# Changing a minibinder against a Corynebacterium sensory transduction regulator

The target is a sensory transduction regulator from Corynebacterium, possibly a single domain of it.

Target sequence: MEERGLDYTVNDVDDTGFTTGDIDYWVLLSGEPASVVSVTATDSRVVGSGRLDRVREFIDDWHAHTHWPVCAPARTDGGGVRLSAHMSADWSVGVTEEQLMDQIDMGVAIIAAAFREFGAALALDEEGEA

Starting binder: SGLSRESAARWMGAAKRAFRVALEDGDLEDARRVFRIFLRIFGFDPDDFDFDELSADELNDDFDEYYDRVYERVYN

Computed backbone of the complex, before any changes:
């Protein structure tokens, strides 16, 4: 991946991880030949379990308007909830290097957008957390 | 191209949403990057565009034009 705006290693088929914009992303390739690309992340901000209904409302509203990323609640070990997101696409006969980079770049952009809207909808950044 | 109509619709929706968020944030570089990806996915050559010469308003107008062209191609 020498021609990319993002610095990562494609050789790690199951665990190509990187961080940008304070979000940790993982990229997975699957299929034979490798043709399905999945870009995933989980928002680092933990929401109290008593607010799960509001998390679900955000997810429902997101999916009513936008297919990607696919969002879901993810439990934490401490009983809270985080927003998980993924963008999976099938490149039929195999993914090219340029297609892979394009999907990674788009996945980063749309997941960051979803997490920004999530934070606003649940007022996560308004509580003065520094 | 290998995109089904369903996949094309998902790419179009993602590109549109990401582009508008970038413009709303005033992040022209991110908006340009998303637009280039959109063009490549749908078979246009981004090198035919002088993205650095476009104002935010011009960039938005061009995105809407090409979005409409892609929409026509996908659904017709």
């Amino acid at each position: 991946m020498e021609e990319r705006g993002l610095d990562y290693t494609v050789n790690d088929v199951d665990d190509t991880g990187f961080t940008t914009g304070d979000i940790d992303y993982w990229v997975l390739l699957s299929g034979e030949p490798a043709s399905v690309v999945s870009v995933t992340a989980t928002d680092s901000r933990v929401v109290g379990s008593g607010r799960l209904d509001r998390v679900r409302e955000f997810i429902d509203d997101w999916h009513a308007h936008t297919h990607w990323p696919v969002c879901a609640p993810a439990r934490t070990d401490g009983g809270g909830v985080r927003l998980s997101a993924h963008m999976s696409a099938d490149w039929s006969v195999g993914v090219t290097e340029e297609q892979l980079m394009d999907q990674i770049d788009m996945g980063v952009a749309i997941i960051a957008a979803a997490f920004r809207e999530f934070g606003a909808a649940l007022a996560l950044d308004e509580e003065g957390e520094a | 191209s290998g995109l089904s109509r369903e996949s094309a619709a998902r790419w179009m929706g993602a590109a549109k949403r990401a582009f508008r968020v970038a413009l709303e944030d005033g992040d022209l570089e991110d908006a340009r990057r998303v637009f280039r990806i959109f063009l490549r996915i749908f078979g246009f050559d981004p090198d035919d565009f002088d993205f650095d010469e476009l104002s935010a308003d011009e960039l938005n107008d061009d995105f809407d034009e090409y979005y409409d062209r892609v929409y026509e191609r996908v659904y017709n």

Nothing here is measured: every structure and outcome is a computed prediction.

## Variant 1

Q: Could you check whether p.Ala14Leu with p.Arg17Asp gives the target a stronger partner than the starting binder?

A: No, a far weaker one is predicted. In the binder's first helix, Ala14 rests against target Trp68, while Arg17 reaches target Trp62, Thr66, Ile110 and Glu117. Aspartate might repel that glutamate, but the variant cannot be placed reliably. Only improvements carry forward, so the start remains the running best.

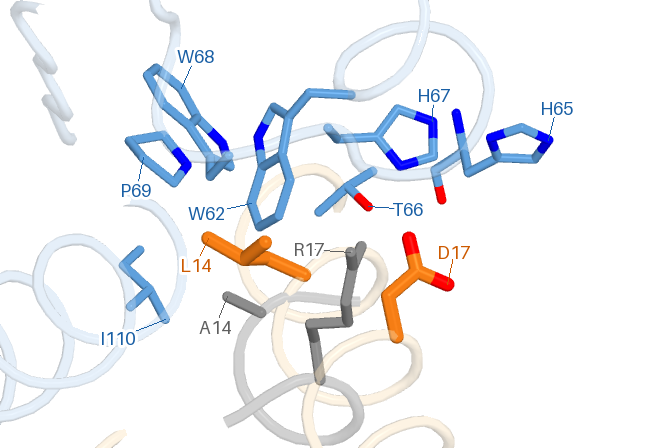
Binder changes p.Arg17Asp and p.Ala14Leu, old side chains gray and new ones orange, with target Trp62, Trp68 and Ile110 in blue. The close-ups each come from a single predicted structure, whose polar contacts are dashed; the text goes by what most predictions agree on, which may be fewer bonds.

## Variant 2

Q: Would you expect p.Asp25Tyr with p.Ile37Lys to destabilise the complex?

A: Yes, it is predicted to be destabilised. Binder Tyr25 trades a salt bridge to target Arg116 for packing there and a hydrogen bond to target Glu117, which loses its bridge to binder Arg17. In the second helix, Lys37 pairs with target Asp105 but leaves target Asp102. The new polar contacts apparently do not repay the losses.

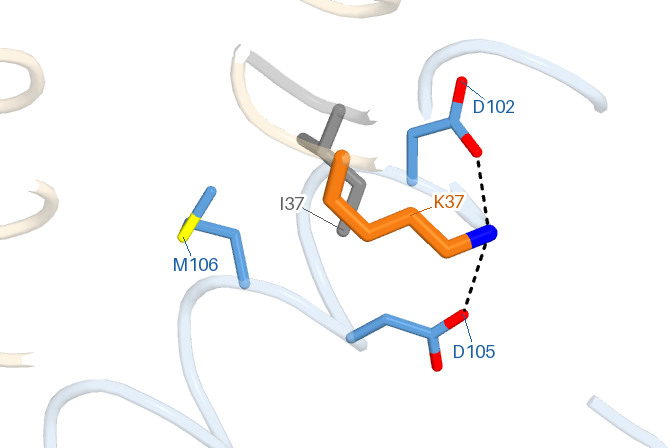
The p.Ile37Lys change beside target Asp102, Asp105 and Met106.

## Variant 3

Q: Are p.Arg10Lys, p.Ala15Glu and p.Asp25Pro together predicted to strengthen or weaken binding?

A: Neither; predicted binding stays about the same. Binder Lys10, long and positive like arginine, still lies against target His67 and Trp68, and binder Glu15 reaches target Met106. Proline gives up the salt bridge to target Arg116, suggesting that this pairing is dispensable.

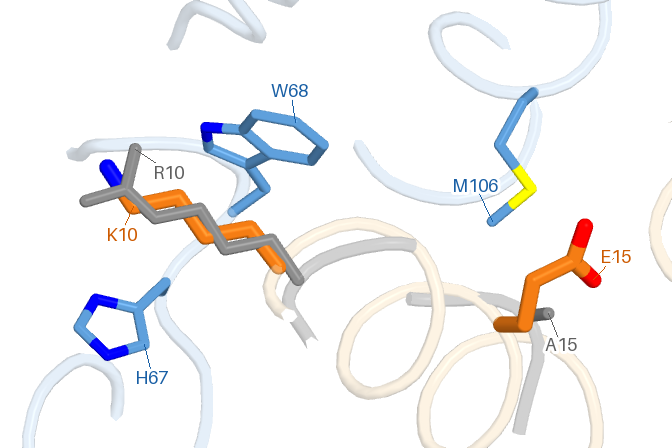
Changes p.Arg10Lys and p.Ala15Glu with target His67, Trp68 and Met106.

## Variant 4

Q: p.Trp11Phe, p.Arg33Lys and p.Ile37Ala: keep or toss, binding-wise?

A: Toss; predicted binding worsens greatly. Binder Phe11 retains tryptophan's partners and adds target Ala89, while position 33 stays unengaged. Binder Ala37 holds target Met106 but no longer reaches target Asp102 or Asp105. Smaller side chains may fill the interface poorly, though no single change can be blamed.

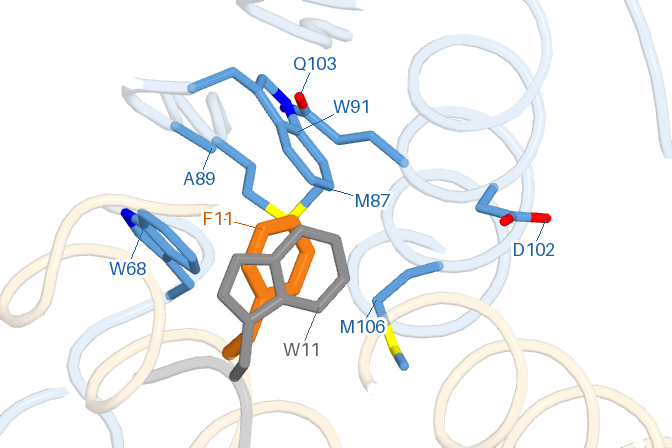
The p.Trp11Phe change among target Trp68, Met87, Trp91 and Met106.

## Variant 5

Q: Does p.Leu3Ile with p.Asp25Asn improve complementarity at the interface?

A: No, modelled binding worsens. Target Trp91 loses both binder residue 3, in the opening loop, and binder Ile41. Neutral Asn25 touches target Arg116 without a salt bridge. Since that bridge seems dispensable, isoleucine's different branching is the likelier cause.

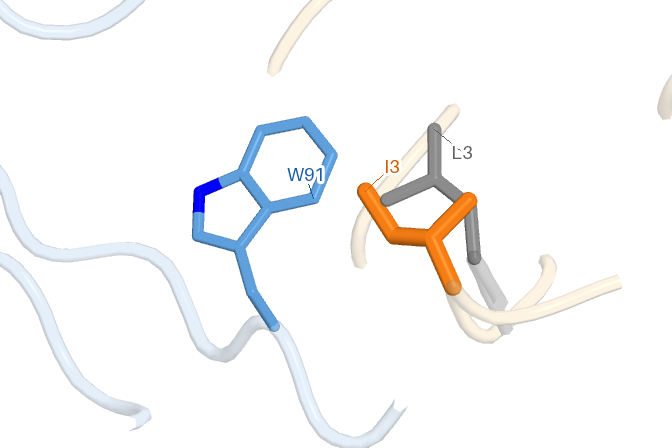
The p.Leu3Ile change with target Trp91.

## Variant 6

Q: In your view, is the variant with p.Arg10His, p.Ala18Lys and p.Val21Ile a gain or a loss for binding?

A: Seemingly a large loss, as modelled. The binder shifts: His10 keeps target His67 but loses target Trp68, and Ile21 leaves target Ala113. Binder Lys18 brings a long, charged chain onto the target's nonpolar Ala109 and Ile110, plausibly a poor substitute for alanine.

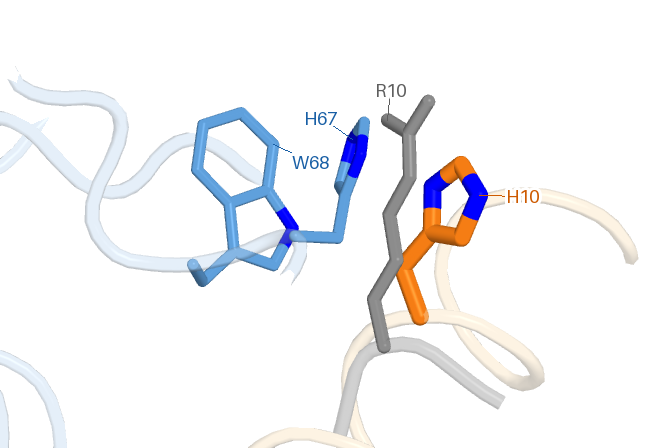
The p.Arg10His change beside target His67 and Trp68.

## Variant 7

Q: Could you check whether p.Ser7Arg, p.Ala18Arg and p.Asp25Tyr give the target a stronger partner than the running best?

A: No, a much weaker one is predicted. The binder sits differently, with Arg18 leaving target Ala109 and Ile110 for target Gln103 and Met106. Binder Arg7 only grazes the target, and Tyr25 finds no lasting partner. Perhaps the original arrangement lacks room for arginine at 18.

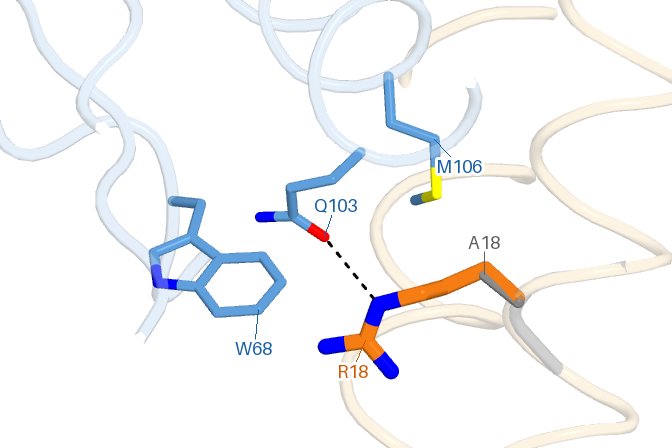
The p.Ala18Arg change, the old binder overlaid on the new pose, with target Trp68, Gln103 and Met106.

## Variant 8

Q: Would you expect p.Ala18Met with p.Ile41Phe to destabilise the complex?

A: Yes, severe destabilisation is predicted. Binder Ala18 sits against target Ala109 and Ile110, and binder Ile41 against target Trp91. Both replacements are nonpolar but larger, which suggests crowding, although no dependable structure emerges to show it.

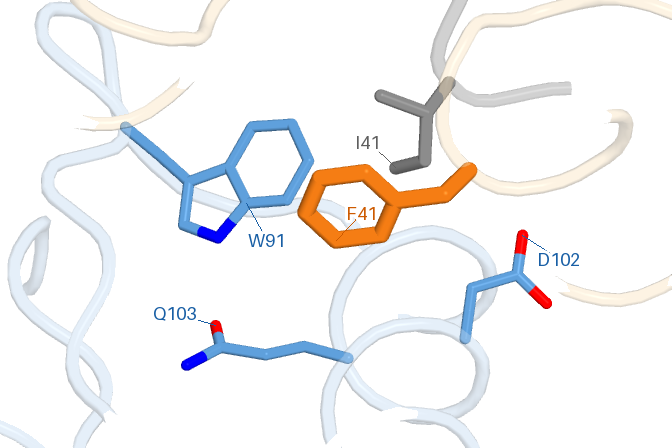
The p.Ile41Phe change with target Trp91, Asp102 and Gln103.

## Variant 9

Q: Is p.Arg17Lys with p.Ile37Lys predicted to strengthen or weaken binding?

A: It is predicted to weaken it greatly. Binder Lys17 keeps the salt bridge to target Glu117 but loses the hydrogen bond to target Thr66 and contact with target Ile110. Binder Lys37 bridges target Asp102 and Asp105 while leaving target Met106. Matching charges seems a poor exchange for nonpolar packing here.

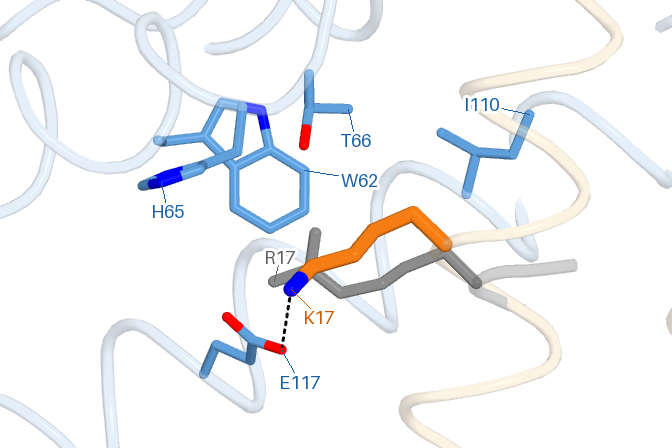
The p.Arg17Lys change among target Trp62, Thr66, Ile110 and Glu117.

## Variant 10

Q: p.Arg17Asn with p.Arg33His: keep or toss?

A: Either; predicted binding is essentially unaffected, so the start stays. Of arginine's partners, binder Asn17 retains only target Glu117, through a hydrogen bond. Binder Arg20 now forms a salt bridge to that glutamate, possibly compensating. Binder His33 merely brushes target Asp105.

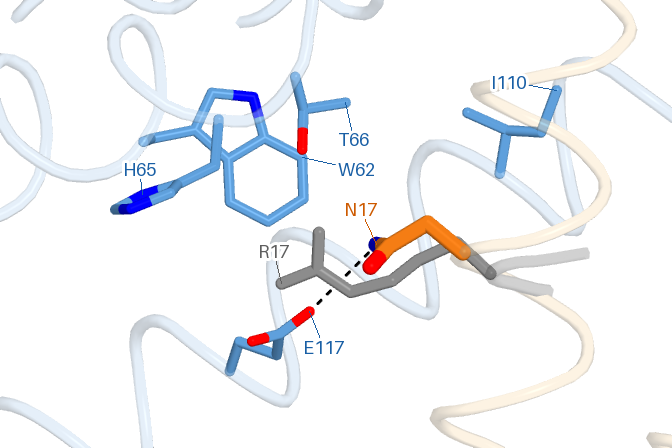
The p.Arg17Asn change with target Trp62, Thr66 and Glu117.

## Variant 11

Q: Do p.Ala14Leu, p.Arg33Tyr and p.Ile41Met improve complementarity?

A: No, computed binding worsens. Binder Leu14 adds target Ile110, Tyr33 hydrogen-bonds to target Asp105, and Met41 exchanges target Trp91 for target Asp102, Gln103 and Met106. The interface looks richer, so the contacts do not readily explain the result.

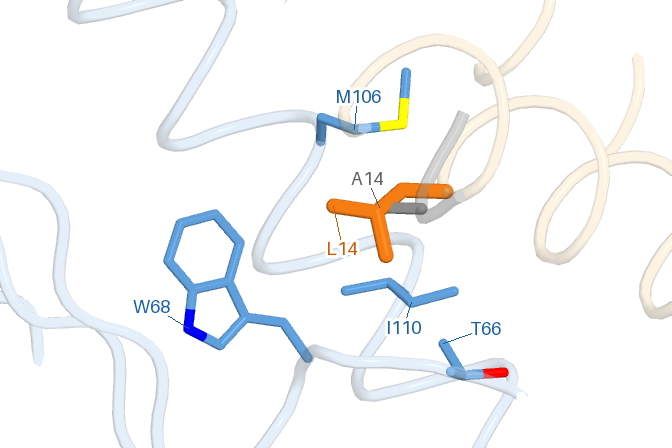
The p.Ala14Leu change beside target Trp68, Met106 and Ile110.

## Variant 12

Q: Would you call the variant with p.Ala14Asn, p.Arg33His and p.Arg40Gly a gain or a loss?

A: Seemingly a heavy loss in predicted binding. Its placement is uncertain, so we can only reason from the old contacts. Asparagine would put a polar group against target Trp68, while glycine removes the salt bridge to target Asp102 and may loosen the binder's second helix.

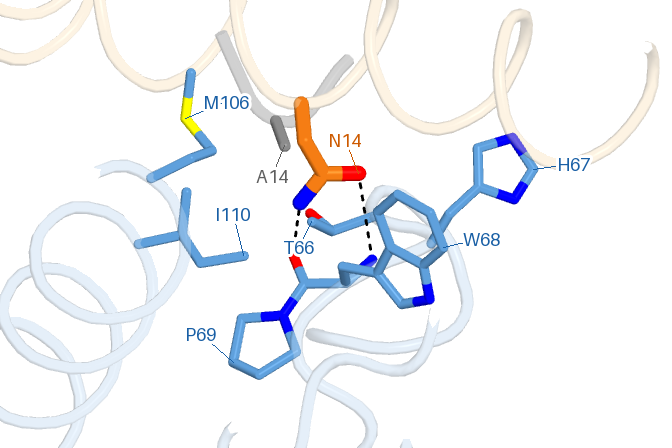
The p.Ala14Asn change with target Thr66, Trp68 and Ile110.

## Variant 13

Q: Could you check whether p.Asp25Gln with p.Ile41Leu makes a stronger partner than the running best?

A: No, an equivalent one is predicted. Binder Gln25 replaces the salt bridge to target Arg116 with a hydrogen bond. Binder Leu41 keeps target Trp91 and adds target Asp102, Gln103 and Met106, but binder Val34 and Ile37 lose some packing, perhaps cancelling any benefit.

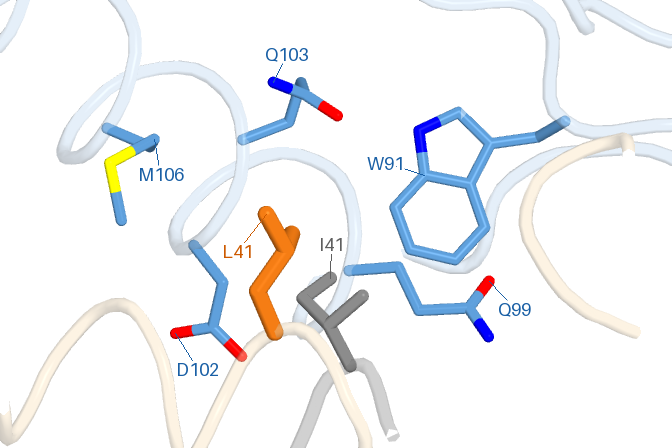
The p.Ile41Leu change among target Trp91, Asp102, Gln103 and Met106.

## Variant 14

Q: Would you expect p.Gly2Glu, p.Arg17Ser and p.Ile41Glu to destabilise the complex?

A: Yes, it is predicted to be greatly destabilised. No trustworthy arrangement emerges. Serine lacks arginine's reach toward target Glu117, and glutamate at 41 replaces a nonpolar neighbour of target Trp91. With binder Glu2 as well, the added negative charge may suit this acidic surface badly.

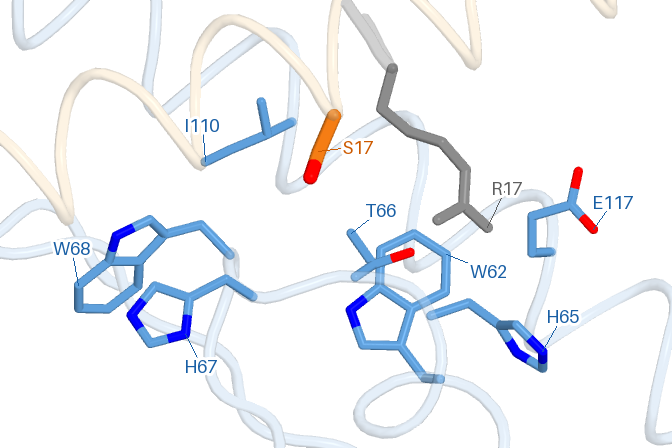
The p.Arg17Ser change with target Trp62, Thr66 and Glu117.

## Variant 15

Q: Are p.Gly2Asn, p.Arg10Asn and p.Trp11Leu predicted to strengthen or weaken binding?

A: Neither; predicted binding holds about level. Binder Leu11 keeps target Trp68 and Met106 but loses target Met87, Trp91 and Gln103. Binder Asn10 retains arginine's partners, and Asn2 gains a backbone hydrogen bond to target Ser92. Why so much lost packing is tolerated remains unclear.

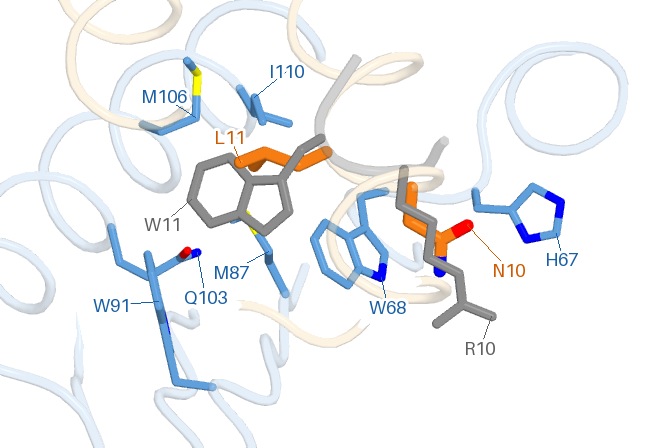
Changes p.Trp11Leu and p.Arg10Asn among target His67, Trp68, Met87 and Met106.

## Variant 16

Q: p.Ser7Asp, p.Arg17Met and p.Arg40Asn: keep or toss?

A: Toss; expected binding falls sharply. Binder Asp7 gains a hydrogen bond to the backbone of target Asp90, and Met17 preserves packing against target Trp62 and Ile110. However, the salt bridges to target Glu117 and Asp102 both disappear, again suggesting that positive charge matters.

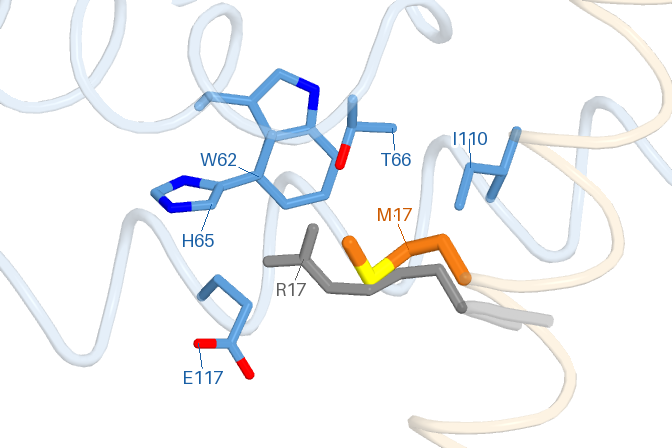
The p.Arg17Met change beside target Trp62, Thr66, Ile110 and Glu117.

## Variant 17

Q: Do p.Arg10Tyr, p.Arg17His and p.Val21Arg improve complementarity?

A: Yes, predicted binding improves, and all three changes enter the new running best. Binder Tyr10 lies against target Trp68 and Met87, suitable neighbours for an aromatic ring. Binder His17 keeps only a hydrogen bond to target Glu117, while Arg21, a helical turn along, leaves target Ala113 and takes over the salt bridge. Either the ring or the relocated charge may help; their effects are not separated.

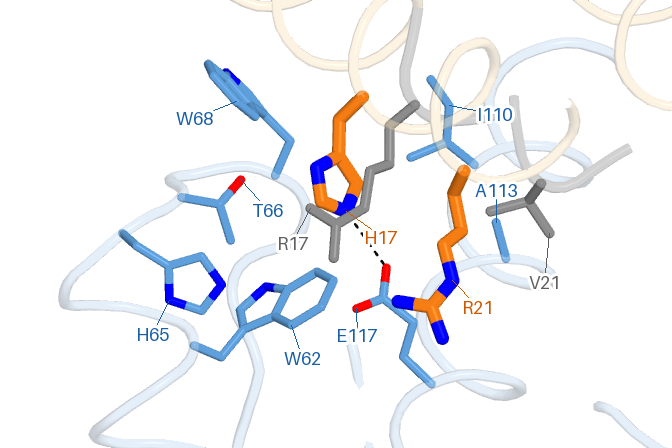
Changes p.Arg17His and p.Val21Arg with target Trp62, Ala113 and Glu117.

## Variant 18

Q: In your view, is adding p.Leu3His, p.Ser4Asn and p.Tyr10Leu a gain or a loss?

A: Seemingly a large loss in predicted binding, so the running best stands. Binder His3 lets go of target Ala89 and Trp91, and Asn4 loses serine's backbone hydrogen bond with target Asp90. Binder Leu10 exchanges target Trp68 and Met87 for target His67. The opening loop appears to peel away from the target's strand.

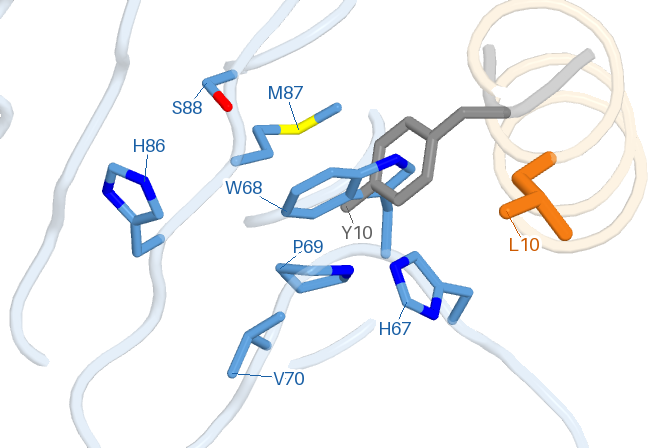
The p.Tyr10Leu change among target His67, Trp68 and Met87.

## Variant 19

Q: Could you check whether p.His17Arg with p.Ala22Phe gives the target a stronger partner than the running best?

A: Yes, a stronger partner is predicted, and both changes carry forward. Restored binder Arg17 lies against target Trp62, hydrogen-bonds to target Thr66 and reclaims the salt bridge to target Glu117 from binder Arg21. Binder Phe22 covers target Ala113 and Arg116, where alanine has no lasting contact. Both changes plausibly contribute.

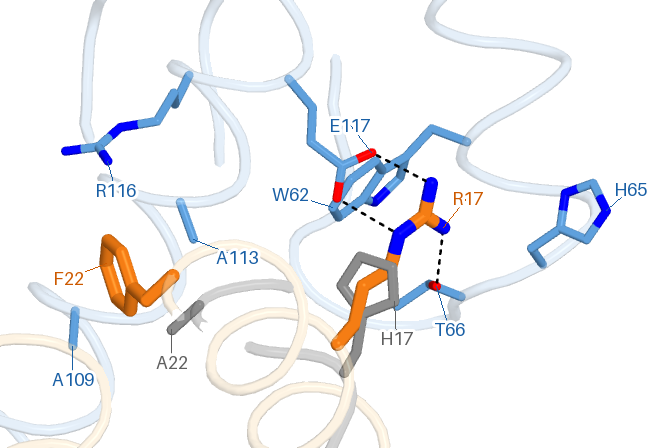
Changes p.His17Arg and p.Ala22Phe with target Trp62, Thr66, Ala113, Arg116 and Glu117.

## What the target wants

The overall best is variant 19, predicted to bind far better than the start. Its net changes are p.Arg10Tyr, p.Val21Arg and p.Ala22Phe.

Final binder: SGLSRESAAYWMGAAKRAFRRFLEDGDLEDARRVFRIFLRIFGFDPDDFDFDELSADELNDDFDEYYDRVYERVYN

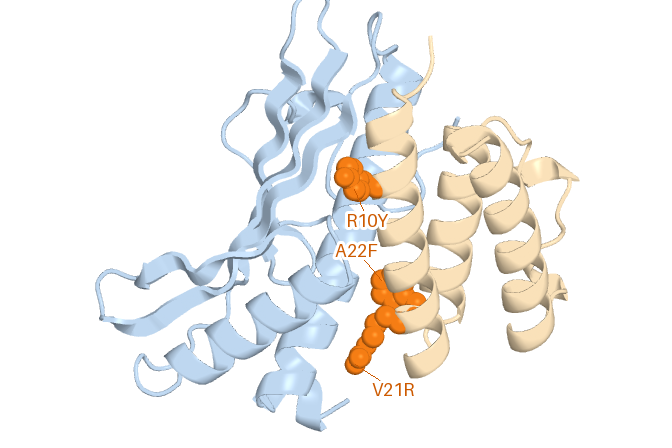
The final complex, target pale blue and binder pale orange, with side chains that differ from the start as orange spheres.

Every variant combines changes, so these preferences are inferences. Along the binder's first helix, the predictions favor Tyr10 against target Trp68, and Arg21 and Phe22 over target Ala113 and Arg116. Binder Trp11 contacts a broad patch around target Met87 and Met106, although leucine is tolerated in one combination. Target Glu117 seems to want a positive partner, which binder arginine at 17, 20 or 21 can supply. Alanine is favored at binder positions 14 and 18, facing target Ile110; every variant enlarging either fares worse.

In the binder's opening loop, the predictions favor Leu3 against target Trp91 and Ser4 paired with target Asp90. In its second helix, they favor nonpolar Ile37 by target Met106, isoleucine or leucine at 41 by target Trp91, and Arg40 facing target Glu98 and Asp102. They disfavor detaching that loop, trading the packing at 37 for charge, and stripping positive charge from the face that meets this acidic target.